Researcher: The target is a bacterial clan AA aspartic protease, possibly just one domain of it, and the binder is a nanobody.

Target sequence: MDDIYVPIIVENYRDRLLTENGYLEPENIRSEKVRVLADSGSTMLVLPQDLIERLGLIIKKDKVIVTYADERKEERPVAGTLTVRVGDRSMETDCVVNPPTSEPLLGQIILERLDLLVDCKEGKLIPRPEWPYLPMLKLK

Starting nanobody: QVQLQESGGGLVQAGGSLRLSCAASGSSIEDLEVGWYRQAPGKQREFVAISYKDYANYAGSVKGRFTISRDNAKNTVYLQMNSLEPEDTAVYYCNVIINKKVYWGQGTQVTVSA

Predicted structure:
Amino acid sequence: MDDIYVPIIVENYRDRLLTENGYLEPENIRSEKVRVLADSGSTMLVLPQDLIERLGLIIKKDKVIVTYADERKEERPVAGTLTVRVGDRSMETDCVVNPPTSEPLLGQIILERLDLLVDCKEGKLIPRPEWPYLPMLKLK
Amino acid sequence: QVQLQESGGGLVQAGGSLRLSCAASGSSIEDLEVGWYRQAPGKQREFVAISYKDYANYAGSVKGRFTISRDNAKNTVYLQMNSLEPEDTAVYYCNVIINKKVYWGQGTQVTVSA
Repeated sequence: MDDIYVPIIVENYRDRLLTENGYLEPENIRSEKVRVLADSGSTMLVLPQDLIERLGLIIKKDKVIVTYADERKEERPVAGTLTVRVGDRSMETDCVVNPPTSEPLLGQIILERLDLLVDCKEGKLIPRPEWPYLPMLKLK
Repeated sequence: QVQLQESGGGLVQAGGSLRLSCAASGSSIEDLEVGWYRQAPGKQREFVAISYKDYANYAGSVKGRFTISRDNAKNTVYLQMNSLEPEDTAVYYCNVIINKKVYWGQGTQVTVSA
């Protein structure tokens, strides 16, 4: 079982809104290219605090409980709002804040919302072959 | 509809300090992000600082010199600017975003002389 690292782009959603409204030039959108571990064991997007600070994101008072394999639980802050882009697909989201310099994780909610499959053979994320143009989501 | 009024600008010598205010009316800022931006003549508007409740973030060029704070009772956000440099000369604006619409104040001029 090999770890799969993928390139993503994360950007400050507030900067994007200001740009779309003509108040900020596109080159001034705070944005980072990062390699993240595609991790179906994680629920959310997880980013290190130093990246969140460079993006100018807001750390909210809202917290989540994270659970580890040994059933230990911790509270962690949430930050956002950011845009995450994987290839041609993107979504707005909050993220869990992990310690500075920790490894970024791309969790199952992002993979499912963007309808991206893990191609273990090629070590990348790919769209669903039967419907590669748009995400196909289940409503059950 | 929310309205924003900046104040506190003026002329100051390099190394000096100013405190800007962003007073809001028509909506409470308690649960809003309030941003500070600045625009020098002939330049693009640029990010300075943002405040949300007890969290703040700053542009690298002002970190350590500028401090943002809030007074929810007065519905006002402050920008304390210390160790001012001539490069800080600009019109300073505050903004909020509500329902994806951006609301700006009219701006306050800060001029830092050598």

Where do they meet?

Modeller: The site spans a helical patch around target R14, L17 and L18, nearby loops, and a strand from I58 to K61. Numbering runs sequentially along each chain, with no antibody scheme. All structures and binding outcomes here are predictions, with no measurements behind them.

Researcher: What about changing the binder's E to D at position 33, N to Y at 95 and I to W at 97?

Modeller: Computed binding goes down sharply. All the original residues meet target R14: E33 by a salt bridge, N95 by a hydrogen bond and I97 by packing. A shorter acid and bulky rings may disrupt that arrangement, but no reliable pose emerges.

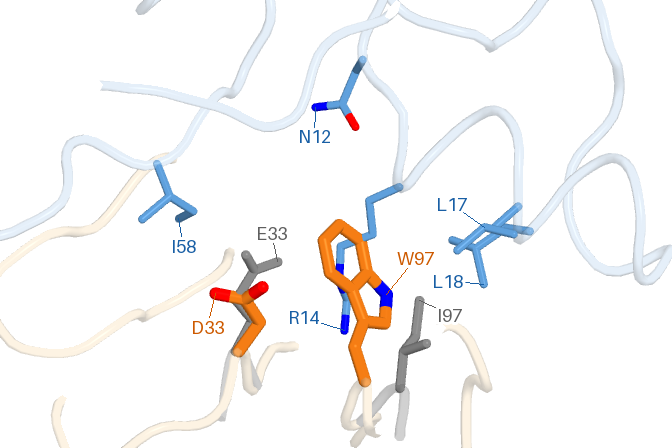
I to W at 97 and E to D at 33 on the earlier pose near target R14 and L17, with old side chains gray, new ones orange and target residues blue. These views use one predicted model apiece and draw its polar contacts as dashes; the discussion ignores those that don't recur across predictions.

Researcher: And E to D at position 33, I to F at 97 and K to G at 100?

Modeller: Computed binding falls far below the start, and placement is uncertain. Binder K100 only grazes the target, so disturbing E33 and I97 around target R14 seems the likelier cause.

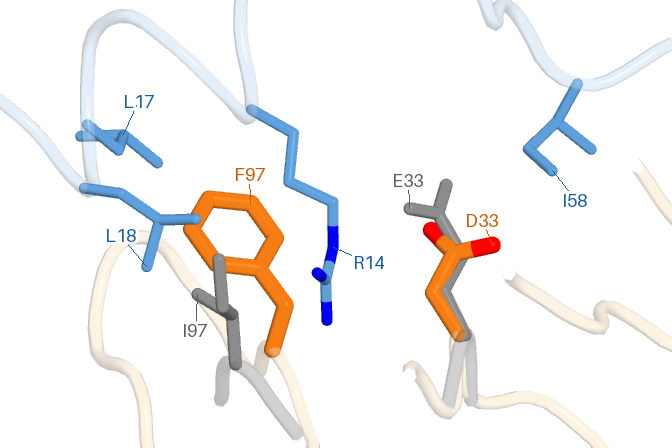
I to F at 97 and E to D at 33 on the earlier pose, near target R14, L17 and I58.

Researcher: What of G to E at position 35, Y to F at 55 and V to T at 96?

Modeller: Computed binding goes up, making this the best design so far. In CDR1, E35 forms salt bridges with target R14 and R30, though it sits near the like-charged D15. In CDR2, F55 still rests against target I58 and I59 but loses tyrosine's hydrogen bond to the L57 backbone. T96, like the valine, hardly reaches the target. Elsewhere, binder D54 gains a salt bridge to target K61, while binder Y37 loses its hydrogen bond to R14. The new charge pairs may outweigh the losses, but no change is isolated.

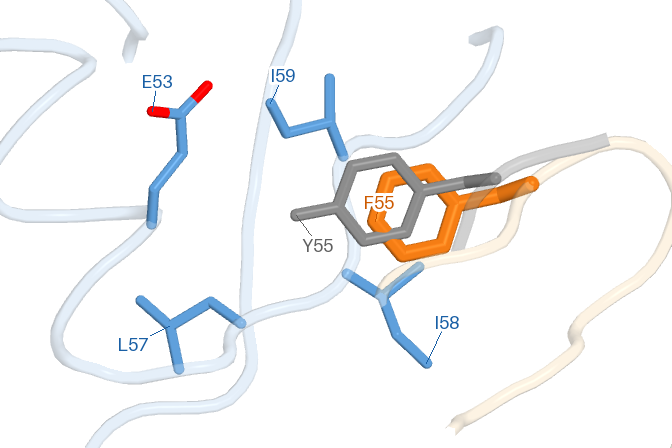
Y to F at 55 beside target L57, I58 and I59.

Researcher: From that design, Y to L at position 52, F to W at 55 and V to F at 102?

Modeller: There is a large drop in computed binding, with no dependable pose. Binder Y52 and F55 lie against target I58 beforehand, and V102 against target L18 and Y23. The replacements are hydrophobic too, so shape may be the problem.

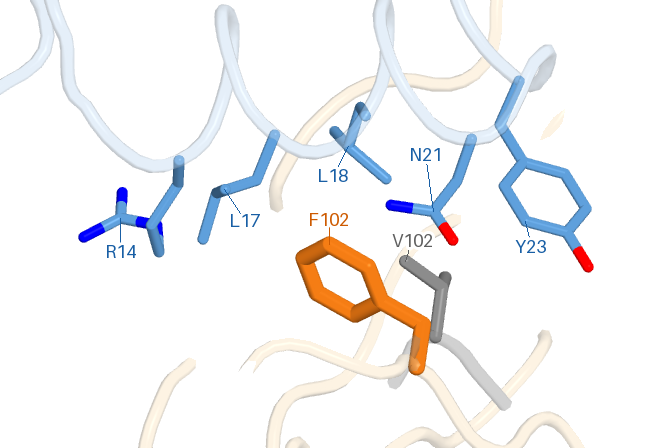
V to F at 102 near target L18 and Y23.

Researcher: How about E to G at position 35, F to R at 55 and V to I at 102?

Modeller: Computed binding goes up greatly, and this becomes the best design so far, still carrying T96. Binder R55 keeps the packing against target I58 and I59, adding a hydrogen bond to the I59 backbone and a salt bridge to D62. Arginine's long stem and charged tip plausibly suit a greasy strand with an acid nearby. In CDR3, the slightly larger I102 extends its reach to target L17 and N21. Restoring G35 gives up the glutamate's salt bridges but removes a charge near target D15, while binder E33 gains a bridge to target K60. The credit cannot be divided among these changes.

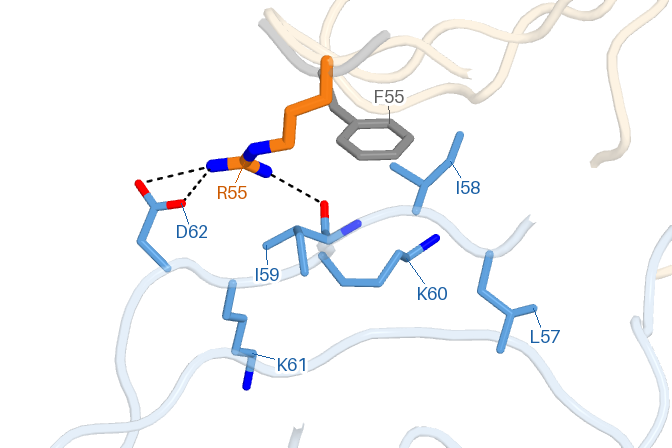
F to R at 55 beside target I58, I59 and D62.

Researcher: Building on that, N to R at position 57, I to Y at 97 and I to F at 102?

Modeller: Computed binding goes down steeply. Binder N57's hydrogen bond to the target L57 backbone is at risk, and rings may crowd target L17 where the isoleucines fit. Without a trustworthy pose, that remains inference.

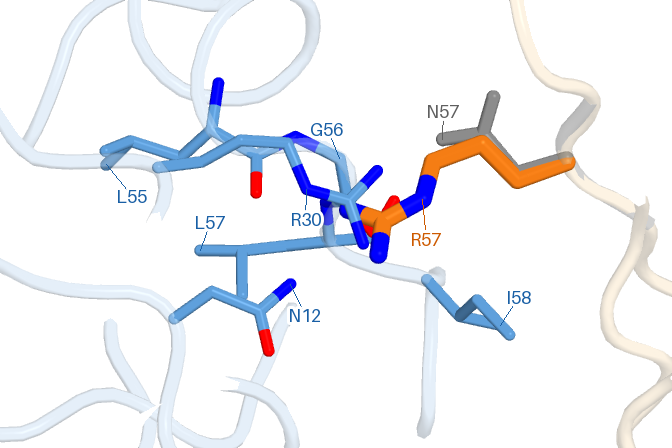
N to R at 57 on the earlier pose, near target G56 and L57.

Researcher: G to F at position 35, Y to F at 52 and R to Q at 55?

Modeller: This candidate loses much computed binding and has no settled placement. Glutamine cannot keep the salt bridge to target D62, and phenylalanine may not fit where glycine sits beside target R14.

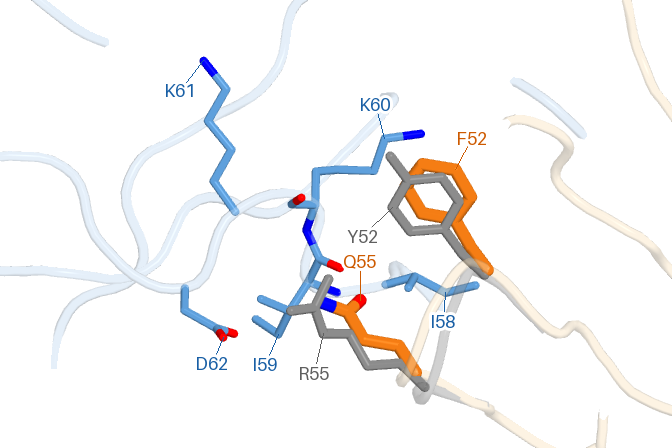
R to Q at 55 and Y to F at 52 on the earlier pose, near target I58, K60 and D62.

Researcher: What about R to Y at position 55, K to G at 100 and I to F at 102?

Modeller: Down goes computed binding, by a wide margin, and the pose is unclear. Tyrosine works at 55 in the starting design but lacks the charge to pair with target D62. Binder F102 may also fit the helical patch poorly, and G100 may loosen CDR3.

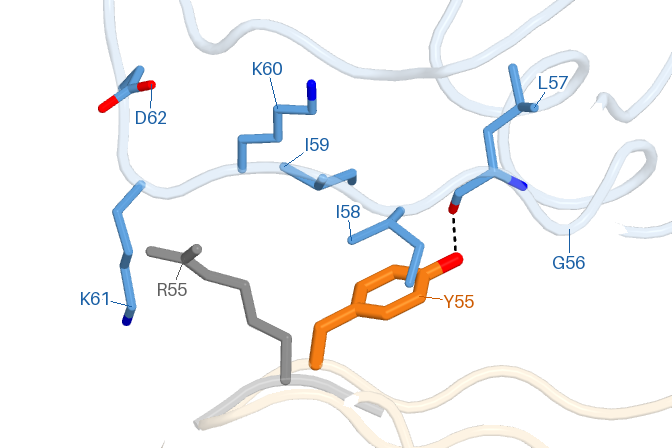
R to Y at 55 near target I58, I59 and D62.

Researcher: And E to S at position 33, I to T at 50 and N to T at 57?

Modeller: Computed binding is far lower. The nanobody sits differently, and none of the new residues holds a lasting contact. Gone are E33's bridges to target R14 and K60, I50's packing against R14, and N57's backbone hydrogen bond.

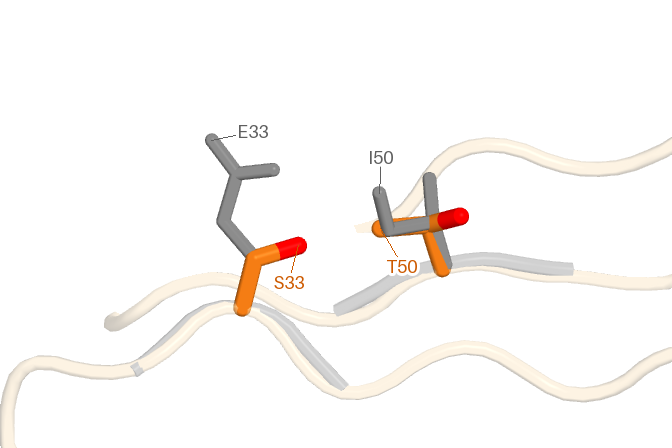
E to S at 33 and I to T at 50, with the old binder laid onto the new pose.

Researcher: E to L at position 33, G to L at 35 and N to W at 95?

Modeller: Computed binding drops heavily. In an altered pose, binder L35 meets target W131, W95 meets target I126 and P129, and L33 has no stable partner. Replacing the polar partners of target R14 with hydrophobic residues probably disfavors the original site.

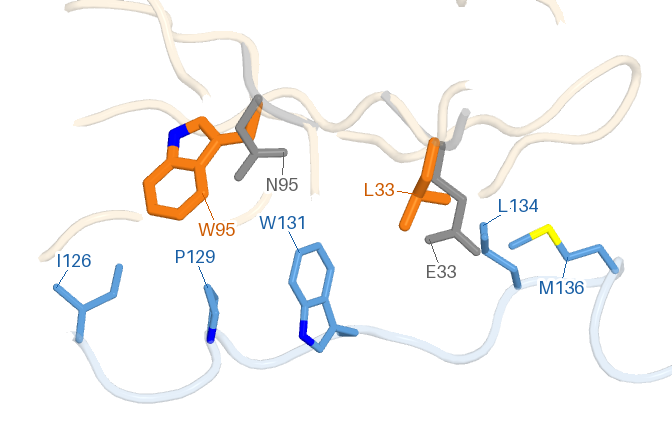
E to L at 33 and N to W at 95, with the old binder on the new pose and target I126, P129 and W131 drawn.

Researcher: How about N to L at position 57, I to S at 97 and I to L at 102?

Modeller: Computed binding goes down a long way, leaving no convincing pose. Leucine lacks asparagine's hydrogen-bonding side chain, and serine offers less surface to target R14 and L17. Whether the altered branching at 102 matters is unresolved.

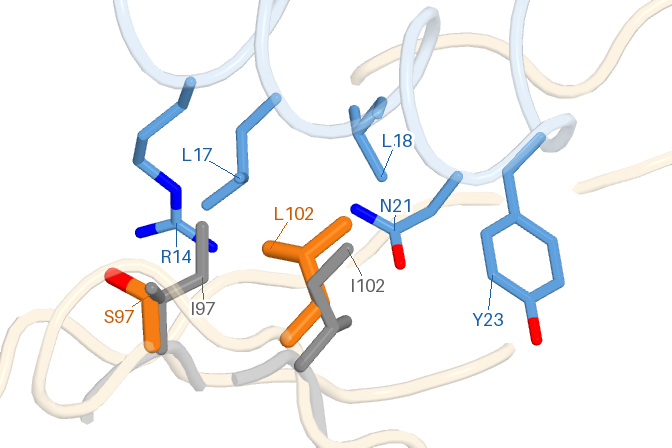
I to L at 102 and I to S at 97 near target R14, L17 and L18.

Researcher: R to T at position 55, N to E at 57 and N to D at 95?

Modeller: The result is much weaker computed binding. Binder D95 turns a hydrogen bond with target R14 into a salt bridge, and binder D54 pairs with target K61. Yet T55 and E57 only skim the target, losing the backbone hydrogen bonds and the D62 bridge. Charge pairs elsewhere apparently cannot replace that grip.

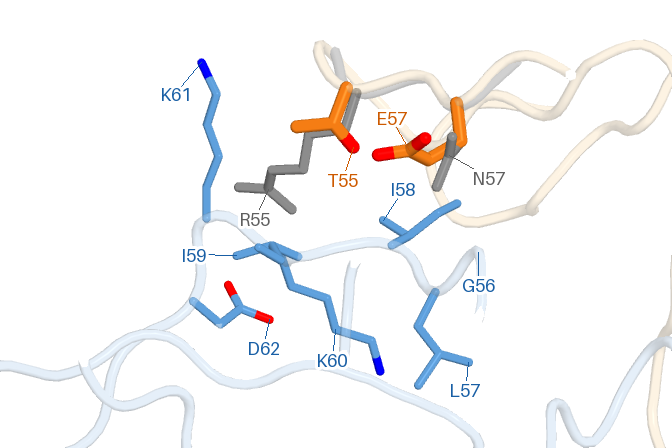
R to T at 55 and N to E at 57 along target G56 to D62.

Researcher: What of G to K at position 35, N to W at 57 and I to M at 102?

Modeller: Computed binding plunges, and placement is unreliable. Lysine may be repelled by target R14 and R30, tryptophan may crowd target G56, and flexible methionine may pack less snugly than isoleucine.

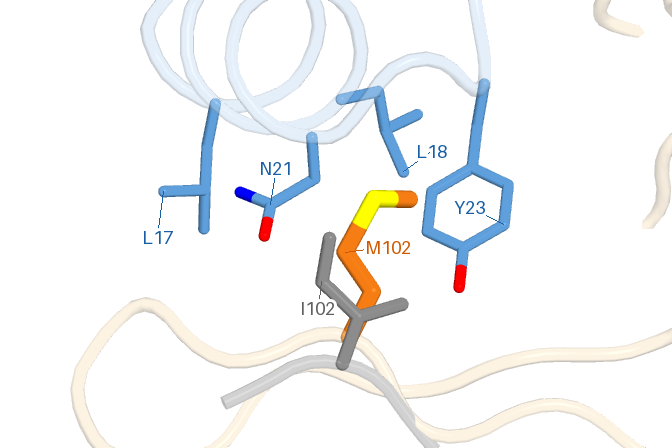
I to M at 102 on the earlier pose, near target L17, L18, N21 and Y23.

Researcher: Y to W at position 52, R to N at 55 and I to L at 97?

Modeller: These send computed binding far down, with no clear pose. Short, neutral asparagine cannot reproduce the bridge to target D62, and tryptophan may upset binder Y52's fit against target I58 and K60.

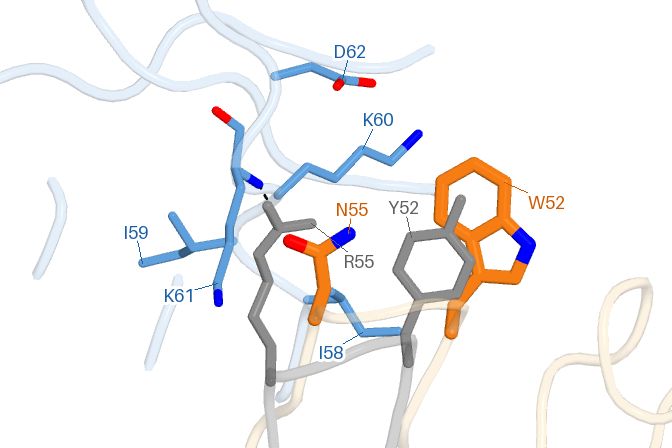
R to N at 55 and Y to W at 52 near target I58, K60 and D62.

Researcher: And E to G at position 33, G to A at 35 and Y to H at 52?

Modeller: Computed binding declines severely. The pose is uncertain, but glycine removes the acid pairing with target R14 and K60, and histidine offers target I58 a smaller ring.

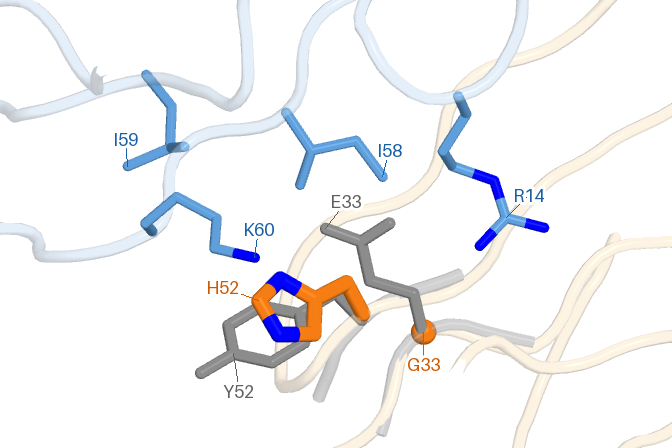
E to G at 33 and Y to H at 52 on the earlier pose, near target R14, I58 and K60.

Researcher: R to L at position 55, N to Y at 95 and I to L at 102?

Modeller: Computed binding goes down substantially, without a credible pose. Leucine at 55 could pack but cannot make arginine's polar bonds, and tyrosine may be too large for asparagine's place beside target R14.

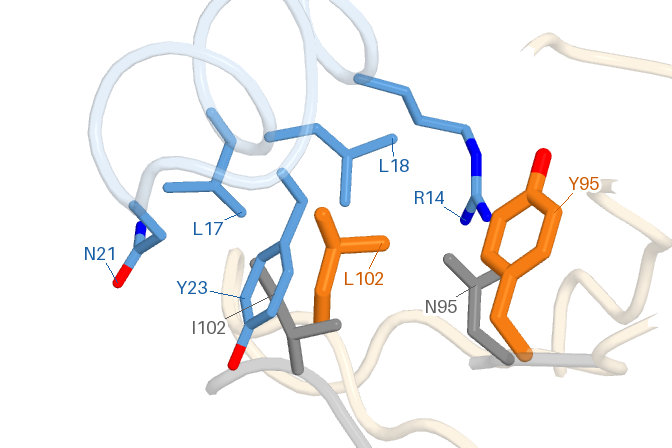
I to L at 102 and N to Y at 95 near target R14, L18 and Y23.

Researcher: Which design is best overall?

Modeller: The one that differs from the start by Y to R at position 55, V to T at 96 and V to I at 102. Its computed binding is far higher, with moderate confidence in the predicted interface.

Its sequence: QVQLQESGGGLVQAGGSLRLSCAASGSSIEDLEVGWYRQAPGKQREFVAISYKDRANYAGSVKGRFTISRDNAKNTVYLQMNSLEPEDTAVYYCNTIINKKIYWGQGTQVTVSA

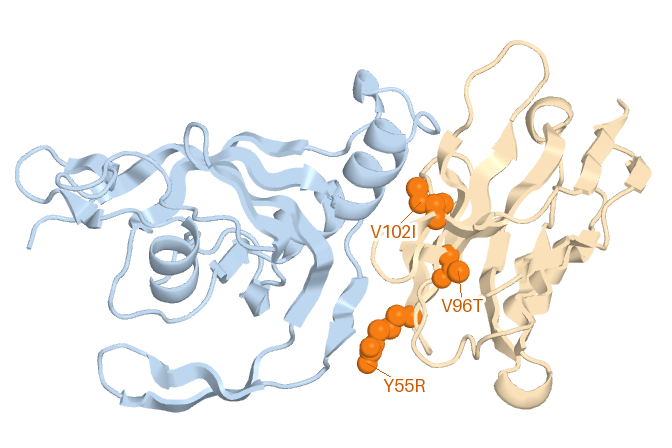
The final complex, with the target pale blue, the binder pale orange and side chains differing from the start as orange spheres.

Researcher: What does this target want from a binder?

Modeller: The predictions favor polar partners for target R14, namely acidic E33 and neutral N95, with I50 and I97 packed alongside. Along the target strand they favor aromatic Y52, hydrogen-bonding N57 and a long, positive R55 reaching target D62. Binder I102 and framework Y37 and W104 cover the hydrophobic patch around target L18, while T96 has no evident interface role.

They disfavor rings at binder positions 95, 97 and 102, shortening or removing the acid at 33, hydrophobic bulk or positive charge at 35, and giving up the polar bonds at 55 and 57. Because every candidate combines changes, each preference remains an inference.